A lone tryptophan sat among the helices and loops of the binding site on this target, a TPR repeat-containing protein from Cyanophyceae, and an arginine from the starting nanobody lay against it. All the structures described here were modelled, and the effects on binding are predictions that no experiment has tested.

Target sequence: MKYQTISEMENLIAAFNNCTLPRCKWHHVAHLTVALWYLSQYKEQEAISRLRQGIQQYNAAMGIKTTKDGGYHETMTLFWIQIVHHYLLAAVARNSLLEFANGLIQTYGDKNLPLKYYSRDLLMSWEARSNWIEPDLKPLDI

Starting nanobody: QVQLVESGGGLVQAEGSLRLSCLVSGDSFDYNSMGWYRQAPGKQREFVARILLFDLTDYADSVRGRFTISKDNSKKTLYLQMGSLQPEDTAVYYCRLGANGDYWGQGTQVTVSS

Residues are numbered sequentially along each chain, without an antibody numbering scheme.

Most of the starting interface came from the binder's CDR2. Its R50 lay against the target's W37 and formed a salt bridge with E10. The binder's L52, L53, F54 and L56 presented a hydrophobic face, while L53 and T57 made main-chain hydrogen bonds to the target's backbone, and D58 rested on target I6 and L97. From CDR1, Y31 met target K43 and S33 hydrogen-bonded to target Q41. CDR3 placed A99 against target Q41 and Y42.

## Variant 1: L52→I and D55→E

The first variant combined L52→I and D55→E in CDR2 and ranked far worse than the starting design. L52 had been seated against the target's S40 and L97, whereas D55 only grazed target R94 and N95. The variant could not be placed on the target with confidence, so there were no new contacts to interpret.

Both mutations look conservative, but isoleucine branches closer to the backbone than leucine, and glutamate carries its charge farther out than aspartate. A poor fit at the more engaged position 52 seemed the likelier cause, although the two effects could not be separated.

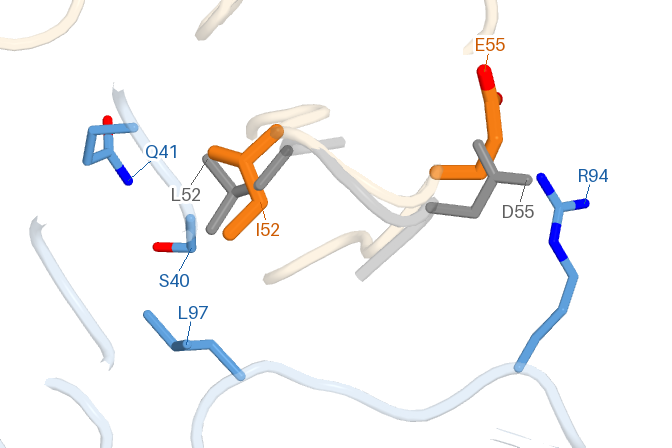
L52→I and D55→E near target S40, Q41, R94 and L97, with old side chains in gray, new ones in orange and target residues in blue. Throughout, dashed lines are the polar contacts of just the one model drawn; the description keeps to bonds found in a majority of the models.

## Variant 2: L52→R

With L52→R alone, the nanobody was predicted to bind far more weakly. The leucine's contacts with target S40 and L97 again gave way to a complex too uncertain to read. Arginine is long and charged, and burying it beside a leucine would cost it much of its hydration. This suggested that the position needed a nonpolar side chain, perhaps of leucine's particular shape. The starting sequence remained the working design.

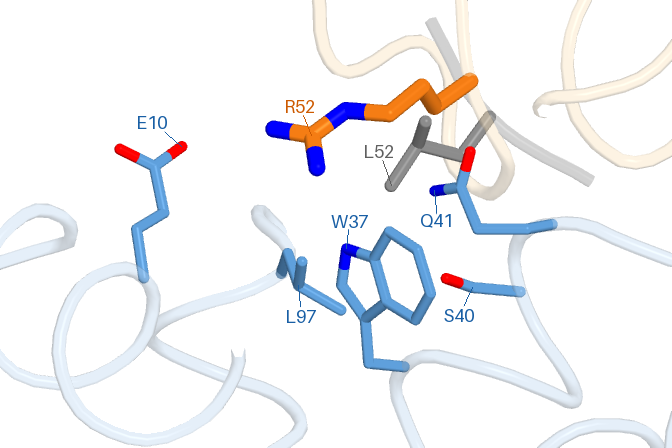
L52→R among target E10, W37, S40, Q41 and L97.

## Variant 3: F54→T

F54→T, also in CDR2, made a much poorer predicted binder and was dropped. The phenylalanine ring had covered L88 and L89 on a target helix, and with threonine no reliable binding arrangement emerged. A pair of leucines offers a good surface for a broad aromatic ring. The short, partly polar threonine probably could not reach far enough to shield them from water.

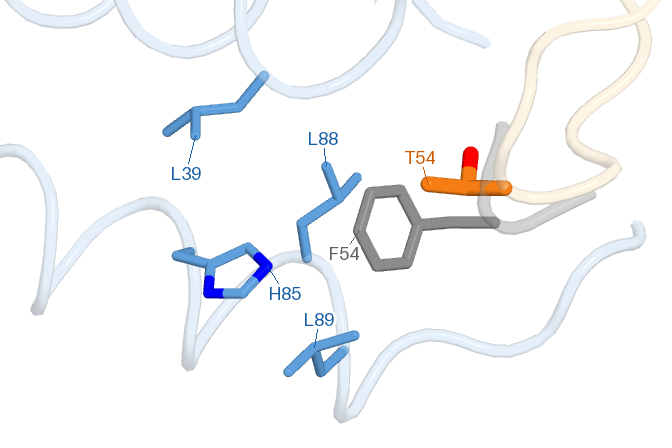
F54→T beside target L39, H85, L88 and L89.

## Variant 4: Y31→Q

The CDR1 mutation Y31→Q came out ahead in the prediction and entered the working design. Tyrosine had leaned on the target's K43, while glutamine only brushed it. Since the variant ranked better with less contact, the contacts did not explain the gain. A flexible polar side chain may simply have suited this edge of the interface better than a bulky ring.

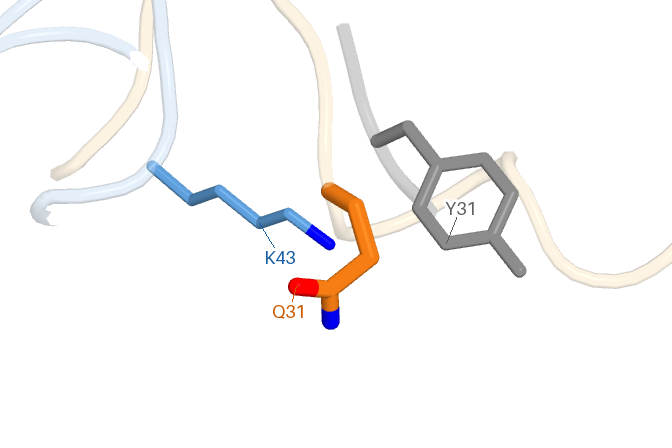
Y31→Q next to target K43.

## Variant 5: R50→N

R50→N in the binder's CDR2 ranked worse than the working design, so the arginine stayed. It had paired with target E10 and lain against W37, and asparagine kept no consistent contact with the target. Arginine suits such a spot because its flat, positively charged end can meet a carboxylate and an aromatic ring at once. Asparagine is neutral and was presumably too short to reach either.

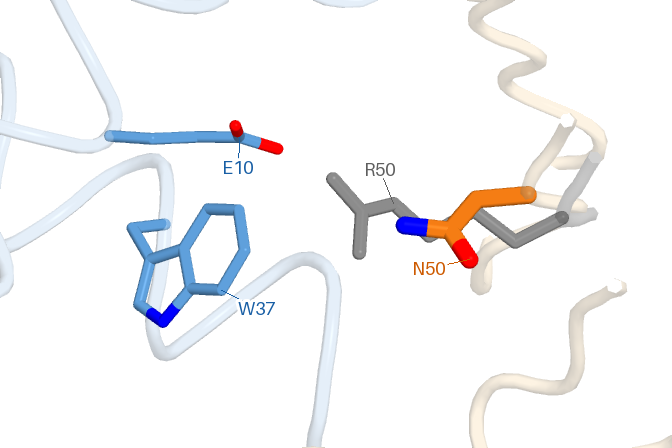
The binder's R50→N with target E10 and W37.

## Variant 6: G98→V

The variant carrying G98→V in CDR3 was predicted to bind more tightly. Glycine had made no lasting contact, but valine settled against the target's Q41 and Y42, while the neighbouring binder residue A99 lost its contact with Y42. Elsewhere, binder S33 gained a hydrogen bond to the backbone of target Q41, and the backbone of binder N100 gained one to the target's own R50.

Valine adds nonpolar surface and restricts a backbone that glycine leaves free, so it may have both filled a gap and steadied the loop. The working design now carried Y31→Q and G98→V.

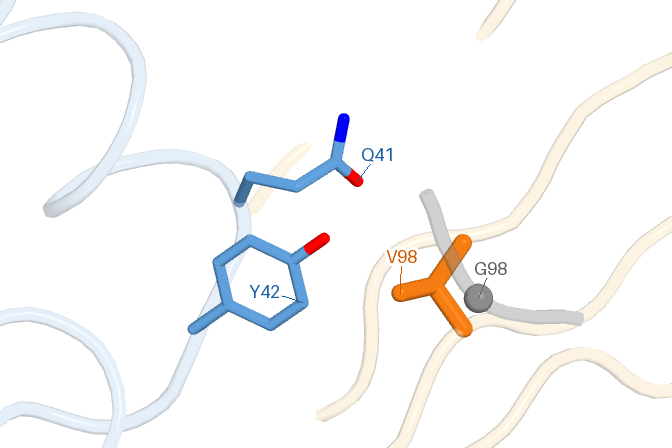
G98→V beside target Q41 and Y42.

## Variant 7: D58→T

D58→T in CDR2 was predicted to be very harmful and was not kept. Aspartate had rested on target I6 and L97, close to the like charge of target E10. Threonine preserved the contacts with I6 and L97 and removed that apparent repulsion, which would ordinarily look attractive. The backbone hydrogen bond from binder N100 to target R50 disappeared.

The local contacts did not account for so large a drop. One possibility is that the aspartate helped organize the binder itself, perhaps by balancing the charge of the binder's R50.

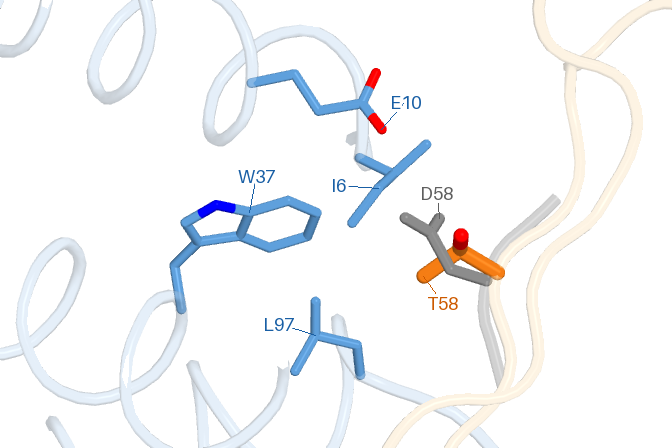
D58→T with target I6, E10, W37 and L97.

## Variant 8: T57→I

With T57→I in CDR2, the ranking hardly moved, and the working design kept its threonine. T57 had made main-chain hydrogen bonds with target N95 and L97. Isoleucine retained the bond to N95, lost the one to L97 and laid its side chain against target R94. Binder S33 also lost a hydrogen bond to target Q41. The new contact may have offset these losses, and a position that works mainly through its backbone can often accept different side chains.

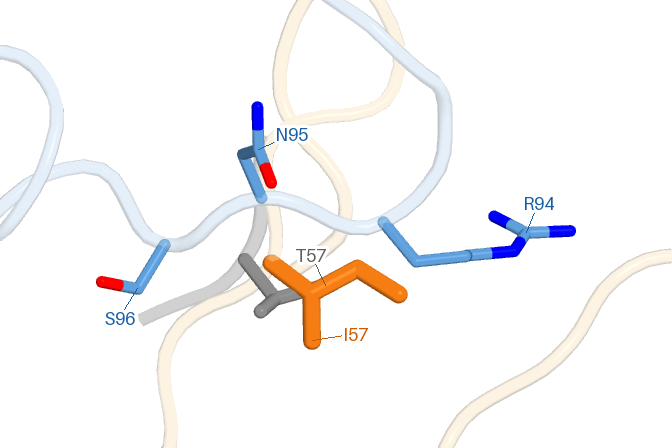
T57→I alongside target R94, N95 and S96.

## Variant 9: Q31→Y and L53→S

Pairing the CDR1 reversion Q31→Y with L53→S in CDR2 left the variant far behind in the prediction, and neither mutation was retained. Q31 had only skimmed target K43. L53 had nestled against target S40, Q41 and Y42 while its main chain bonded to that of S40. After the mutations, the model gave no trustworthy placement.

Tyrosine at 31 had ranked worse than glutamine, but it had allowed a defined interface in the starting design. Suspicion therefore fell mainly on the loss of leucine's nonpolar bulk, though L53→S was never tried alone.

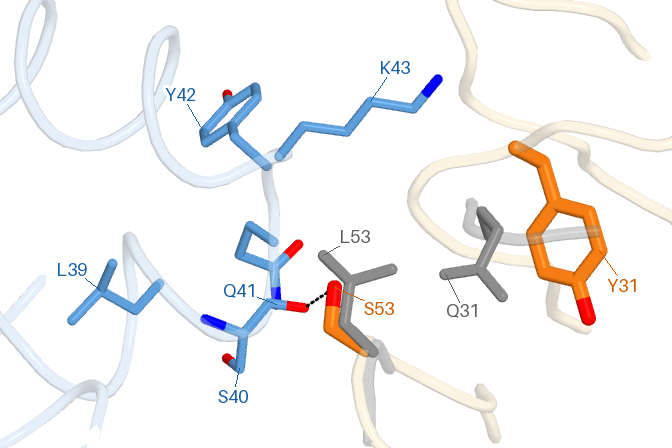
L53→S and Q31→Y along target L39, S40, Q41, Y42 and K43.

## Variant 10: D58→T and V98→L

D58→T returned together with V98→L in CDR3, and the pair ranked far worse. As before, threonine stayed against target I6 and L97. Leucine at 98 touched target Y42 but gave up valine's contact with Q41. The hydrogen bonds that had arrived with valine were also lost, from binder S33 to the target Q41 backbone and from binder N100 to target R50.

Because D58→T had caused a large drop by itself, this variant said little about leucine at 98. The working design was unchanged.

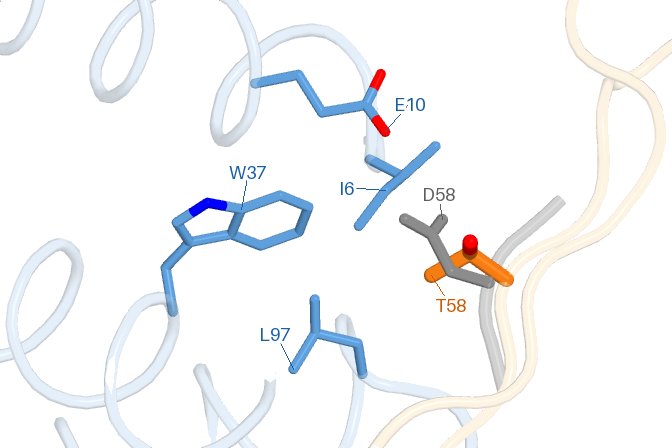
D58→T near target I6, E10, W37 and L97.

## Variant 11: S33→L and L56→F

Predicted binding was much weaker with S33→L in CDR1 and L56→F in CDR2, and both were discarded. Leucine at 33 still touched target Q41 but could not reproduce serine's hydrogen bonds. L56 had contacted target N95 and F100, whereas phenylalanine spread across L88, R94, S96, L97 and F100.

The rest of CDR2 changed its contacts too. Binder F54 gained packing and a backbone hydrogen bond with target R94, but binder R50 left target W37, L52 left target L97, and T57 lost its main-chain bond to target N95. The added bulk seemed to have displaced a loop that already fitted, although neither mutation could be blamed individually.

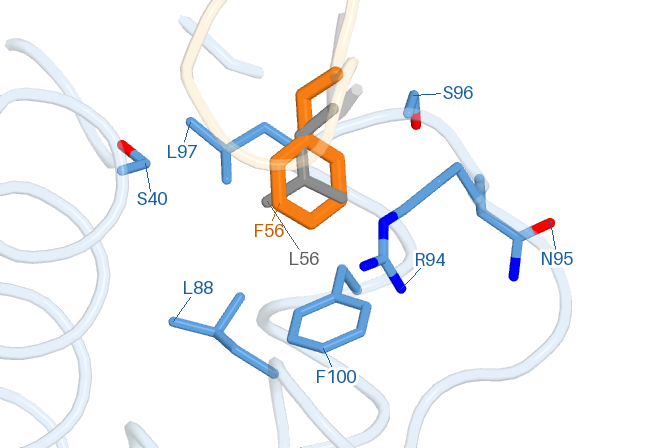
L56→F amid target S40, L88, R94, N95, S96, L97 and F100.

## Variant 12: N100→P

N100→P in CDR3 was predicted to be harmless, but it offered no advantage and was not adopted. The asparagine's backbone had hydrogen-bonded to target R50, which proline merely grazed. Binder S33 also lost a hydrogen bond to target Q41. Proline has no backbone amide hydrogen and limits the shape of a loop, and either property could have removed the bond to target R50. That bond evidently mattered little, which made its loss an unlikely explanation for the D58→T result.

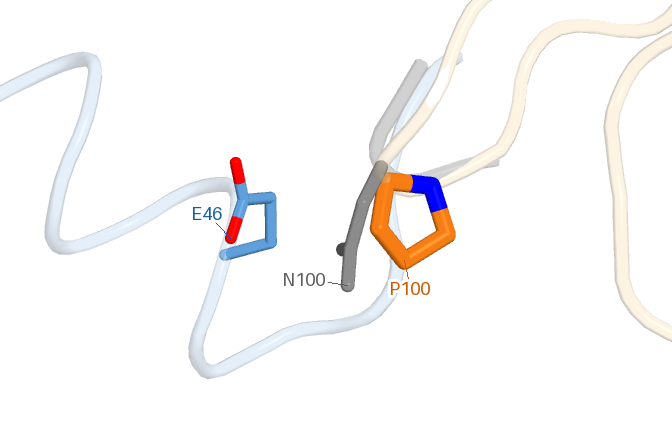
N100→P shown with target E46.

## Variant 13: S33→A and T57→E

Together, S33→A in CDR1 and T57→E in CDR2 gave a better predicted binder, which became the working design. Alanine gave up serine's hydrogen bonds to target Q41 and made only glancing contact with S40 and Q41. Glutamate kept the main-chain bonds to target N95 and L97, lay along target R94 and formed a salt bridge with it.

Isoleucine at 57 had also reached R94, without benefit, so a complementary charge with intact backbone pairing was a plausible source of the gain. No variant isolated either mutation, however, and alanine may have contributed.

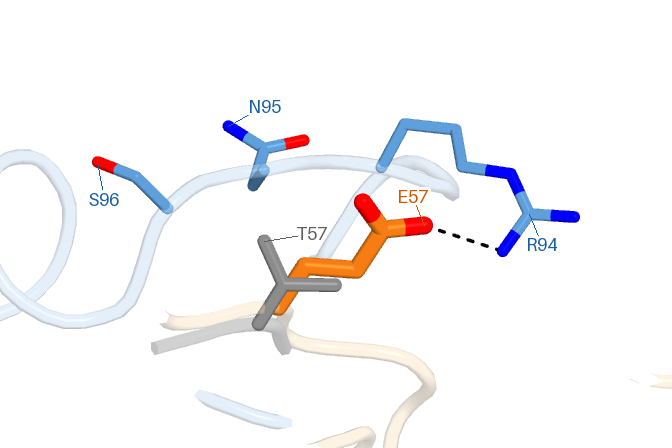
T57→E alongside target R94, N95 and S96.

## Variant 14: N100→P

Tried again on the new working design, N100→P ranked about the same, and asparagine was retained. This time the backbone hydrogen bond to target R50 was replaced by contact between the proline and target E46, while binder A33 settled more closely against target Q41. A neutral result in both backgrounds suggested that this part of CDR3 could exchange contacts at little cost.

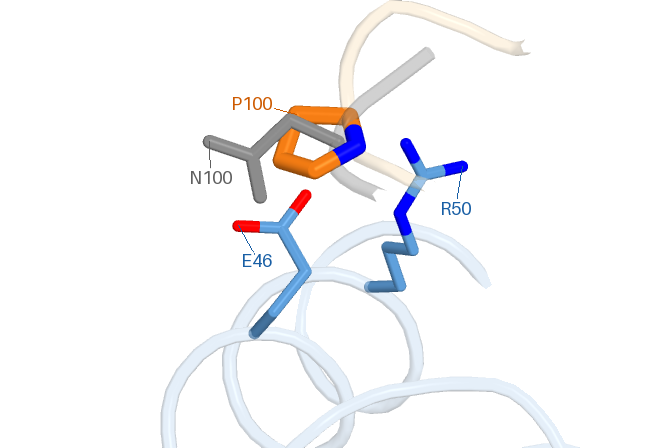
N100→P near the target's E46 and R50.

## Variant 15: D58→Y

D58→Y in CDR2 came out far behind the working design in the prediction. Tyrosine kept the contacts with target I6 and L97 and also reached W37. Meanwhile, the binder's R50 lost both W37 and its salt bridge to target E10, and hydrogen-bonded to target Q41 instead. Binder N100 lost its backbone bond to target R50.

The ring appeared to have crowded the binder's arginine away from the tryptophan. Yet the small threonine had also ranked far worse, so bulk was probably only part of the cause, and aspartate's charge or geometry may have mattered in itself.

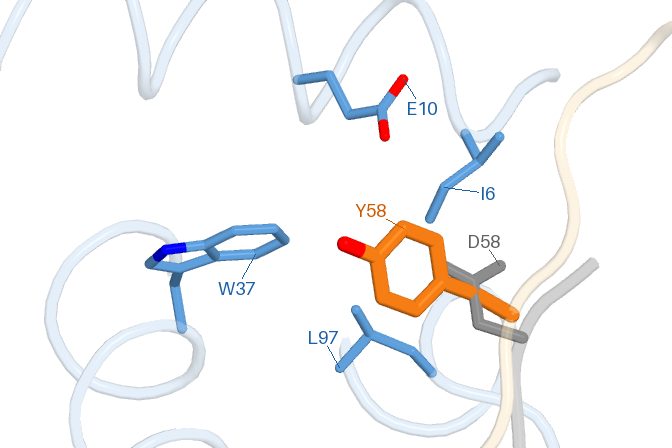
D58→Y among target I6, E10, W37 and L97.

## The final design

The best design overall was variant 13, carrying Y31→Q, S33→A, T57→E and G98→V. It ranked far better than the start, and its interface was predicted with confidence.

Final nanobody: QVQLVESGGGLVQAEGSLRLSCLVSGDSFDQNAMGWYRQAPGKQREFVARILLFDLEDYADSVRGRFTISKDNSKKTLYLQMGSLQPEDTAVYYCRLVANGDYWGQGTQVTVSS

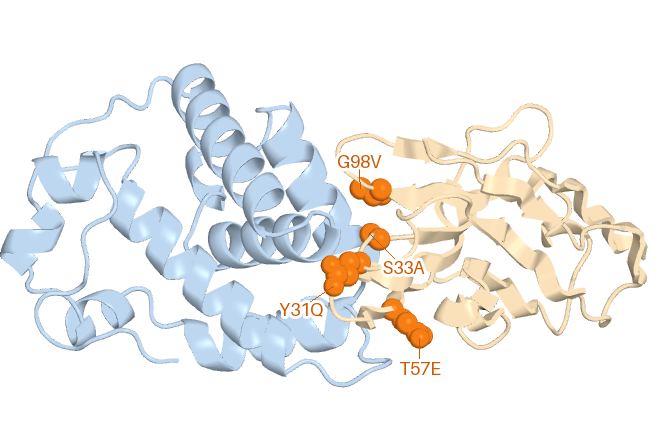
The whole final complex, with the target in pale blue, the binder in pale orange and the side chains that differ from the start as orange spheres.

The predictions favored a binder anchored by CDR2, with arginine at 50 to meet target E10 and W37, leucine at 52 against target S40 and L97, and a large hydrophobic ring at 54 over target L88 and L89. Aspartate was preferred at 58 despite the nearby target E10. Leucines at 53 and 56 also looked worth keeping, though that evidence came from paired mutations.

Around this core, the better-ranked designs had glutamine at 31, a compact nonpolar valine at 98 against target Y42, and glutamate at 57 facing target R94, accompanied by alanine at 33. Binder position 100 accepted either asparagine or proline. The predictions argued against putting charged or small polar residues into the hydrophobic face of CDR2, and against larger side chains that gained contacts while disturbing the binder's R50 or the main-chain pairing with target N95 and L97.